Interviewer: The target is 7,8-dihydroneopterin aldolase from Pseudomonadota, possibly one domain of it.
Target sequence: MSKEPLPSPTSSSDPKPSQDIAHDARRSATPSPQHAKPPRRIFITNLEILASVGVFEIEHRYEQRVIISLELNVDDTYDGKSERLSDVVDYSELARATEAITQSGHFKLIETLAERIAEMGLKDQRIRDIRVRIEKPDIMPRCSSVGIEITRHRI
Starting nanobody, numbered straight along the chain: DVQLVESGGGSVQAGGSLRLSCAASGRTDGTYLMAWFRQAPGKEREFVVAIFLKTGYASYADSVKGRFTISVDNAKDTVYLQMNSLKPEDTAVYYCAARGPDLGGGSEKAYWGLGTQVTVSS

Predicted starting complex, target first:
């Protein structure tokens, strides 16, 4: 009996050290509800606040309007049923805090004001990111407004 | 450059009224703000009111709110300050100010008038 009917295992078969790849694929196939759902968007549009802003000395002497818009992406964990305000991000508290920051003193740059508002918003752990838009509607003659917009993400 | 000429100052008894005018001339394109400041003897110049020419929005110092009203006649490039219920502490030289572009550099510049005297006797 000189014939070998049994197949030999292949000598170049890959060792399976890549179980980490298969393990990672299983993890990414069943993400948490936070990562599987689109975020809930919360917004405040065109909040008008009197502010002391600007780099020029005369701008310390008077207030002007700023128009602030916020857009937040939050974890969409509300069950749709509880009817409790504590179960959602409270846009009234966001508006109040935004006004308080804006009126806390003089800001030479509205970029600094935007950073402070973004920092305030991201204190709530449910918030993934915040977009802050700040406009000065009163100053540039040939446009509706001038301003800046930033987006900040939870690290 | 922008030139500013104030008028309408004078003497009045407490409780009286005056109307100040500030006529702007020269290169007024790009001027976006006009304001009134005042300076009493021995004191620093203080803000009274500003008006944003684009929108007509006005910002008043607390000490004059409800008594003073700023308005604009765009056809005449003139701002007015109606001063009612005048008090002795309103006695000062009143200066018109404007902000607009610097002709030679593109930066903004403040322009000032020479002032008009307001005297309120008790």
């Amino acid at each position: 009996m000189s014939k070998e009917p049994l197949p030999s295992p292949t000598s170049s078969s890959d060792p399976k050290p890549s179980q980490d790849i298969a393990h990672d694929a299983r993890r990414s196939a069943t993400p948490s509800p936070q990562h599987a759902k689109p975020p809930r968007r919360i917004f405040i549009t065109n909040l008008e606040i009197l502010a002391s802003v600007g780099v020029f000395e005369i701008e310390h002497r008077y207030e002007q309007r700023v128009i602030i818009s916020l857009e937040l992406n939050v974890d969409d964990t509300y069950d749709g049923k509880s009817e409790r305000l504590s179960d959602v991000v409270d846009y009234s508290e966001l508006a109040r805090a935004t006004e308080a920051i804006t009126q806390s003193g003089h800001f030479k740059l509205i970029e600094t004001l935007a950073e402070r508002i973004a920092e305030m918003g991201l204190k709530d752990q449910r918030i993934r990111d915040i977009r802050v838009r700040i406009e000065k509607p009163d100053i540039m003659p040939r446009c509706s407004s001038v301003g800046i917009e930033i987006t900040r993400h939870r690290i | 450059d922008v030139q500013l000429v104030e008028s309408g100052g004078g003497s009045v008894q407490a409780g009286g009224s005056l109307r100040l005018s500030c006529a702007a001339s020269g290169r007024t394109d790009g001027t976006y703000l006009m304001a009134w400041f005042r300076q009493a003897p021995g004191k620093e110049r203080e803000f009274v009111v500003a008006i944003f020419l684009k929108t007509g929005y006005a910002s008043y110092a607390d000490s004059v709110k409800g008594r003073f009203t700023i308005s604009v006649d765009n056809a005449k490039d003139t701002v007015y300050l109606q001063m009612n219920s005048l008090k002795p502490e309103d006695t000062a030289v009143y200066y018109c100010a404007a902000r607009g572009p610097d002709l030679g550099g593109g930066s903004e510049k403040a322009y000032w008038g020479l002032g008009t005297q307001v005297t309120v006797s008790s």
No laboratory measurement of affinity supports what follows: the structures and the binding outcomes alike are computed predictions. Round one makes three mutations in the binder's CDR2: K54A + Y57R + S59H. How do they fare against the incumbent, here the starting design?

Designer: Predicted affinity decreases sharply, so the starting design stays. In it, K54 hydrogen-bonds through its side chain to the backbone of the target's P137, M140, C143 and S144, a run of loop residues. Y57 lies against L50 and R65 on target strands, and the side chain of S59 hydrogen-bonds to the backbone of E63. With the mutations, the model no longer settles on a trustworthy placement. One likely factor is that alanine cannot make the lysine's hydrogen bonds, but the three changes can't be separated.

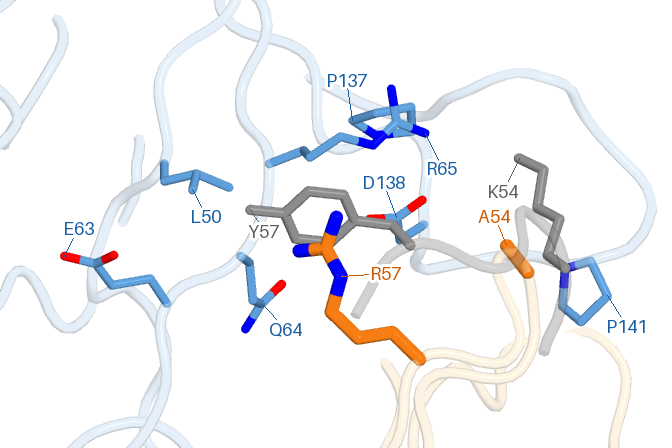
K54A and Y57R on the binder, near target residues L50, E63, Q64, R65, P137, D138 and P141, with the old side chains gray, the new ones orange and the target's blue. Throughout, dashed lines are the polar contacts of just the one model drawn; the text follows the consensus of the predictions, so the two can differ.

Interviewer: Round two pairs a CDR1 mutation with one in CDR3: Y32R + G104S. What happens?

Designer: This pair comes out ahead in the prediction and becomes the new incumbent. Residue 32 touches the target's I139 both before and after, while position 104 has no lasting contact in either form. The visible gain is elsewhere: the binder's R99 now forms a salt bridge with the target's E59, though F37 loses its contact with I58. That new charge pairing may contribute, but the contacts don't show how either mutation brings it about.

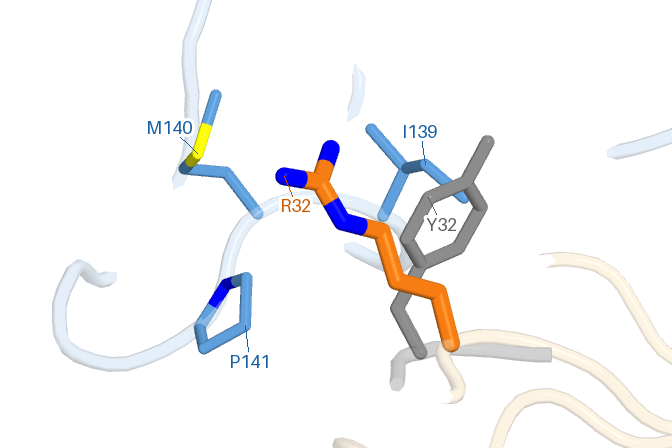
Y32R on the binder, near target residues I139, M140 and P141.

Interviewer: Round three changes two CDR2 residues and one in CDR3: F52Y + Y57F + R99I. Does the new salt bridge matter here?

Designer: The trio is predicted to boost binding by a large margin, even though that salt bridge goes, and all three mutations are carried forward. Y52 keeps F52's contacts with Y62, Q64, D138 and I139 and adds hydrogen bonds to Y62 and Q64. F57 still covers L50 and R65 and now reaches D138 as well. I99 rests on F56, I58 and E59. A plausible reading is that a greasy side chain suits the neighborhood of F56 and I58 better than a charged one, but the gain belongs to the set.

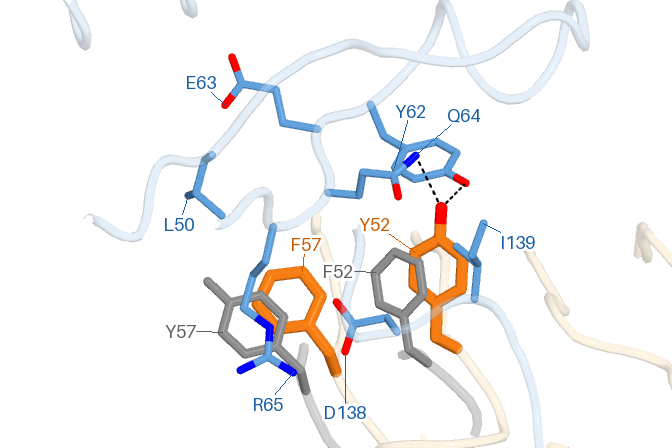
F52Y and Y57F on the binder, near target residues L50, Y62, E63, Q64, R65, D138 and I139.

Interviewer: Round four returns to two of those positions with F57V + I99D. What do the smaller and the acidic side chains do?

Designer: They are expected to hurt badly, and the incumbent stays. F57 had been spread over L50, R65 and D138, and I99 over F56, I58 and E59; the variant has no reliable pose in which to look for replacements. Valine offers less surface than phenylalanine, and aspartate brings a negative charge close to the target's E59. Either could be responsible.

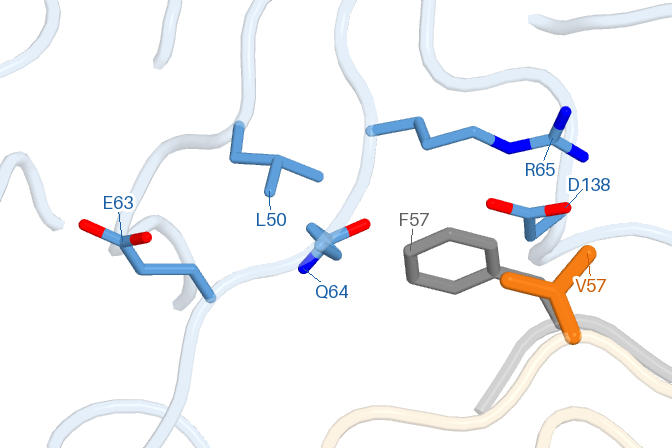
F57V on the binder, laid onto the earlier design's pose, near target residues L50, E63, Q64, R65 and D138.

Interviewer: Round five tries polar residues at both positions and a greasy one further along CDR3: F57T + I99N + E108L. And the result?

Designer: Binding is predicted to drop steeply, so nothing is adopted. The same F57 and I99 contacts are at stake, along with E108, which lies against the target's F56. Again the model finds no dependable arrangement. Threonine and asparagine are poorer partners for nonpolar surface than the residues they replace, which may explain part of the loss; the share due to E108L is unknown.

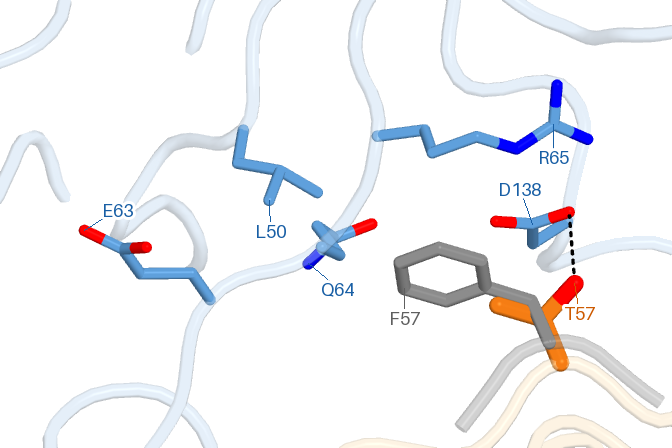
F57T on the binder, near target residues L50, E63, Q64, R65 and D138.

Interviewer: Round six is a single mutation in CDR2, S59G. What does the serine contribute?

Designer: Without it, the design comes out behind in the prediction, plainly though not drastically, and S59 is kept. Its side chain hydrogen-bonds to the backbone of E63 and touches Y62. Glycine has no side chain to do either, and no steady contact remains at this position. The loss of that hydrogen bond is the likely reason.

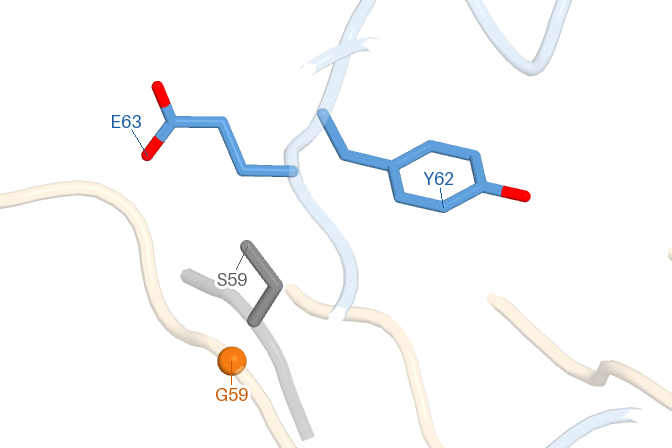
S59G on the binder, near target residues Y62 and E63.

Interviewer: Round seven combines two CDR2 mutations with one at the start of CDR3: Y52F + T55H + A97W. How does that go?

Designer: Predicted affinity decreases by a large margin, and the incumbent holds. Y52 had hydrogen bonds to Y62 and Q64, T55 had one to D138, and A97 only grazed I58. No confident pose survives. Since the starting design carried F52, the bulk of W97 or the change at T55 may matter more than Y52F, but this round can't tell them apart.

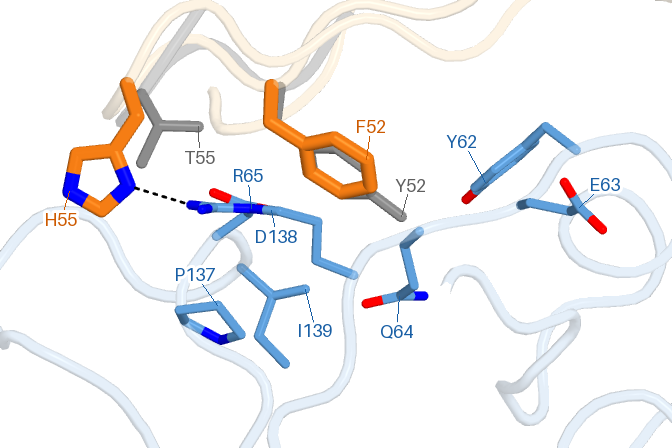
Y52F and T55H on the binder, near target residues Y62, E63, Q64, R65, P137, D138 and I139.

Interviewer: Round eight changes neighbors in CDR2, K54F + T55D. Where does this land?

Designer: It comes out level with the incumbent in the prediction, so the incumbent is retained. F54 gives up the lysine's hydrogen bonds to the loop backbone and instead covers I139, M140 and P141. D55 gains a salt bridge with the target's R65 but sits near D138, which has the same charge. Gains and losses may roughly cancel, so K54 looks replaceable in this particular pairing.

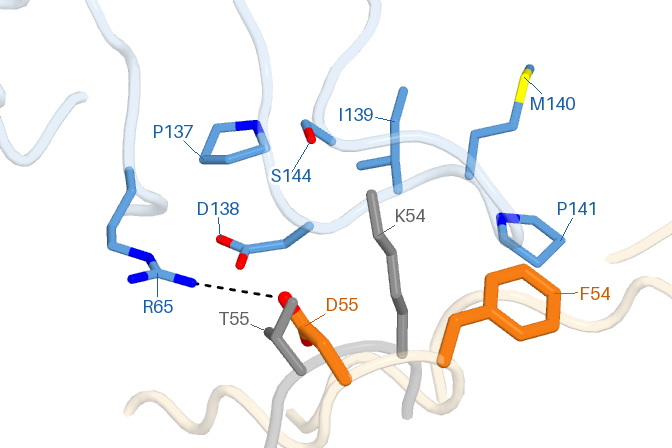
K54F and T55D on the binder, near target residues R65, P137, D138, I139, M140, P141 and S144.

Interviewer: Round nine joins a CDR2 mutation to one in CDR3: Y52R + I99G. What is the verdict?

Designer: The pair is predicted to diminish binding severely, and neither mutation is kept. Y52 had touched Y62, Q64, D138 and I139, and I99 had covered F56, I58 and E59. The variant's placement can't be trusted. Glycine removes the isoleucine's nonpolar side chain altogether, a probable part of the cost, while arginine lacks tyrosine's aromatic ring.

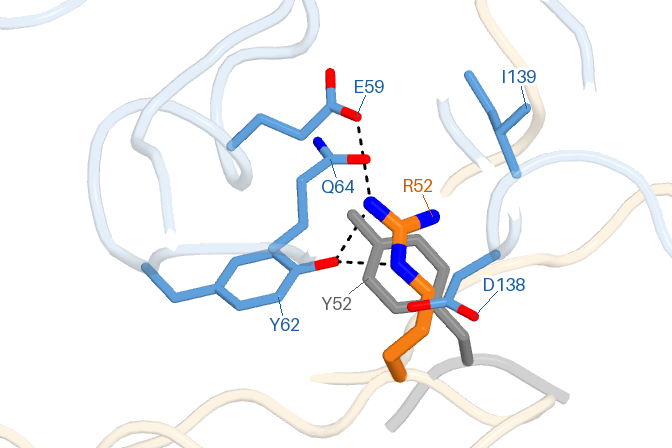
Y52R on the binder, near target residues E59, Y62, Q64, D138 and I139.

Interviewer: Round ten spreads three mutations over all three CDRs: R32N + K54N + I99E. Does the design tolerate them?

Designer: It is expected to lose a great deal of binding, and the incumbent remains. This time there is a pose to examine. R32 had a salt bridge with E59 and contact with I139; N32 instead hydrogen-bonds to the backbone of D138 and touches P141. N54 keeps one backbone hydrogen bond, to D138, in place of the lysine's four. E99 reaches only I58. Losing R32's positive charge while adding a negative one at position 99, near E59, probably works against the design.

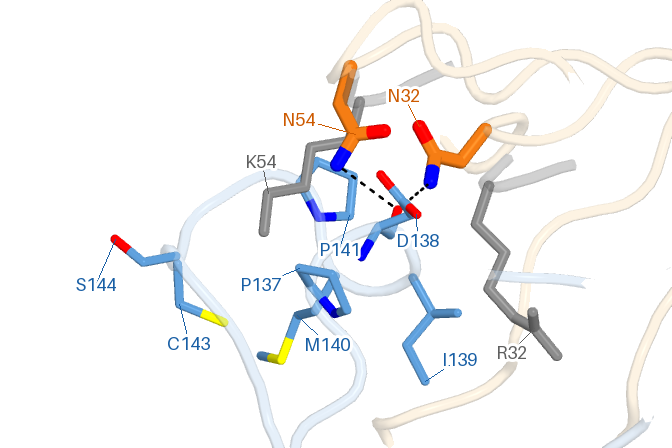
K54N and R32N on the binder, near target residues P137, D138, I139, M140, P141, C143 and S144.

Interviewer: Round eleven takes one mutation from each CDR: R32W + T55F + K109V. How does it compare?

Designer: It falls far behind in the prediction, so none of the three is adopted. R32's salt bridge with E59 and T55's hydrogen bond to D138 are both at stake, whereas K109 has only a marginal contact with F56. No reliable pose emerges. Neither tryptophan nor phenylalanine can replace those polar interactions in kind, which may be why, though the effects remain tangled.

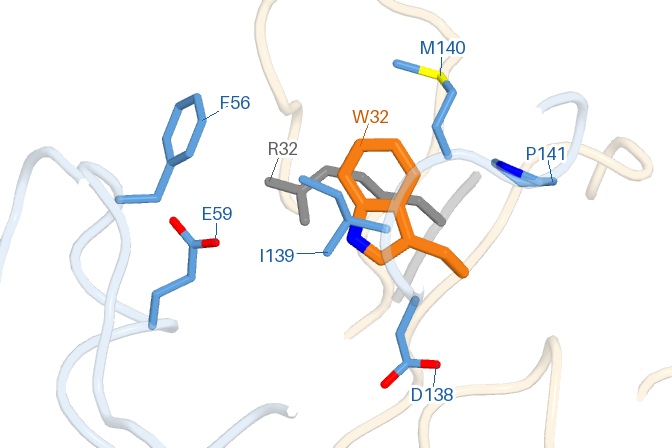
R32W on the binder, near target residues F56, E59, D138, I139, M140 and P141.

Interviewer: Round twelve tests position 109 in CDR3 by itself, with K109P. What does proline do?

Designer: It is predicted to help, and K109P joins the incumbent. The lysine hardly met the target, while P109 lies against F56 and I58. R32 also gains contact with P141, and E108 gives up its contact with F56. Trading a charged side chain for a compact nonpolar one beside F56 and I58 is the likely benefit.

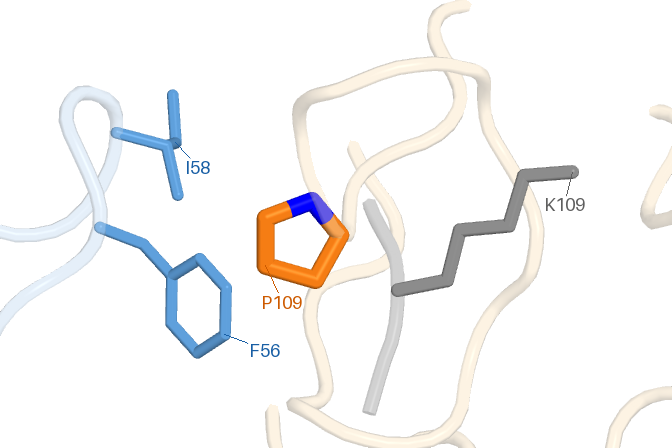
K109P on the binder, near target residues F56 and I58.

Interviewer: Round thirteen makes F57V the only mutation. What does it show about this CDR2 position?

Designer: Predicted affinity falls a long way, and F57 stays. The phenylalanine covers L50, R65 and D138, and with valine the model loses its confident pose. Valine is nonpolar too, so greasiness alone seems insufficient; the size or aromatic ring of F57 appears to count.

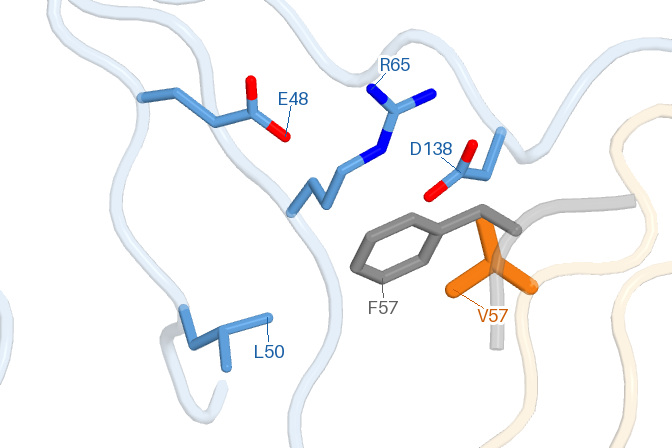
F57V on the binder, near target residues E48, L50, R65 and D138.

Interviewer: Round fourteen isolates CDR3 position 99 with I99T. Can threonine stand in for isoleucine?

Designer: Not according to the prediction, which puts it far behind; the incumbent is unchanged. I99 now rests on I58 and Y62, and T99 has no lasting contact with the target. Some contacts appear elsewhere, including a hydrogen bond from S59 to the backbone of E63, but others go, including P109 with F56. Threonine's smaller nonpolar surface is a reasonable explanation.

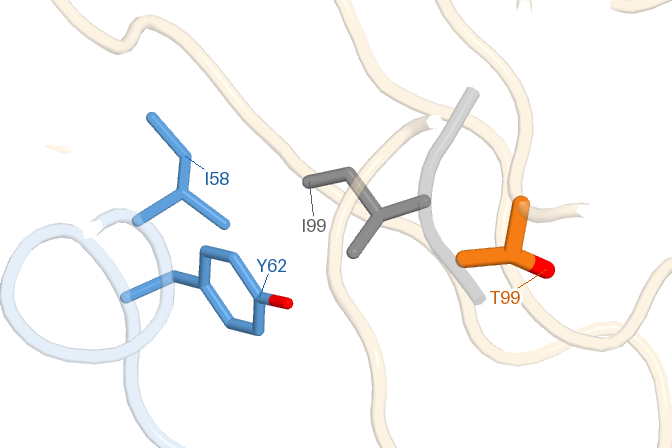
I99T on the binder, near target residues I58 and Y62.

Interviewer: Round fifteen strips CDR2 position 52 down with Y52G. What follows?

Designer: Binding is predicted to weaken greatly, and Y52 is kept. In the incumbent its side chain hydrogen-bonds to the backbone of E63 and lies against Q64, D138 and I139. Glycine can supply none of that, and the modelled placement becomes unreliable. The missing side chain is the probable cause.

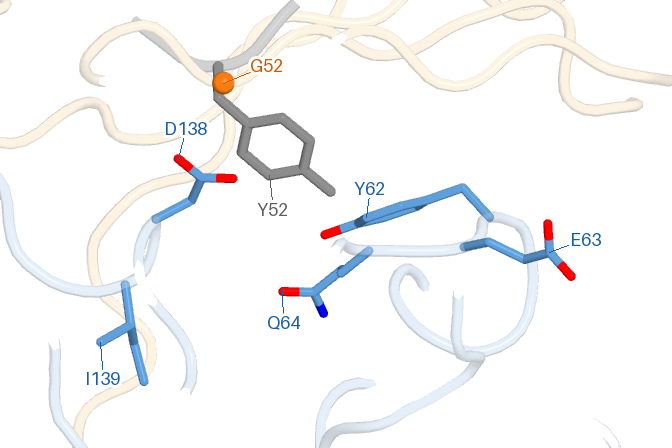
Y52G on the binder, near target residues Y62, E63, Q64, D138 and I139.

Interviewer: Round sixteen applies the same change at position 57, F57G. What is the outcome?

Designer: This one, too, is expected to hurt severely, and the incumbent stands. F57's contacts with L50, R65 and D138 depend on a side chain that glycine lacks, and no confident pose remains. That fits the result with valine at the same position.

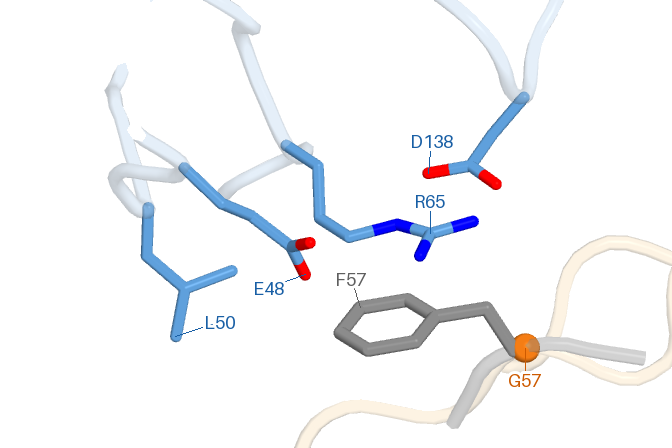
F57G on the binder, laid onto the earlier design's pose, near target residues E48, L50, R65 and D138.

Interviewer: Which design is the overall best?

Designer: The incumbent from round twelve, predicted to bind far better than the start. It carries Y32R, F52Y, Y57F, R99I, G104S and K109P.
Final design: DVQLVESGGGSVQAGGSLRLSCAASGRTDGTRLMAWFRQAPGKEREFVVAIYLKTGFASYADSVKGRFTISVDNAKDTVYLQMNSLKPEDTAVYYCAAIGPDLSGGSEPAYWGLGTQVTVSS

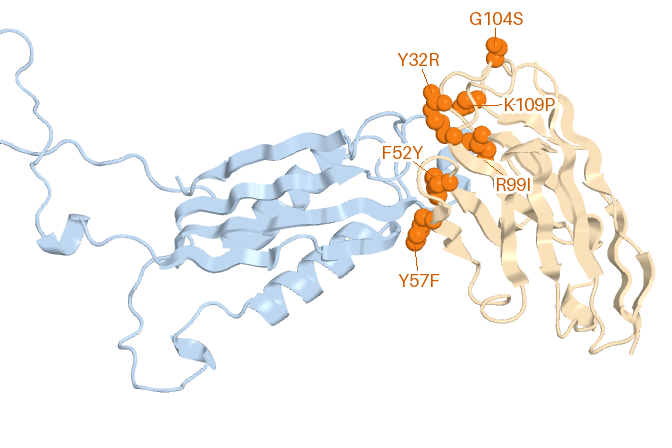
The whole final complex, with the target pale blue, the binder pale orange and the side chains that differ from the start shown as orange spheres.

Interviewer: So what does this target want from a binder?

Designer: The predictions favor a large aromatic at 57, over L50, R65 and D138: phenylalanine serves best in the designs tried, and valine and glycine each fail alone. They favor isoleucine at 99, against I58 and Y62. Threonine fails there alone, and acidic, amide or glycine replacements appear only in losing combinations. At 52, tyrosine both hydrogen-bonds and covers Q64, D138 and I139, and removing its side chain is costly.

Around these, S59 earns its place through the backbone of E63, and a compact nonpolar proline at 109 suits F56 and I58. Other lessons are less certain. Arginine at 32 sits in the best design, but its effect is never isolated. K54 offers hydrogen bonds to the loop backbone, yet phenylalanine there, paired with T55D, comes out even. T55 bonds to D138, and its replacements by histidine and phenylalanine occur only in losing sets.

What to avoid, as far as the predictions go, is shrinking the side chains at 52, 57 or 99, and probably placing negative charge at 99, near E59.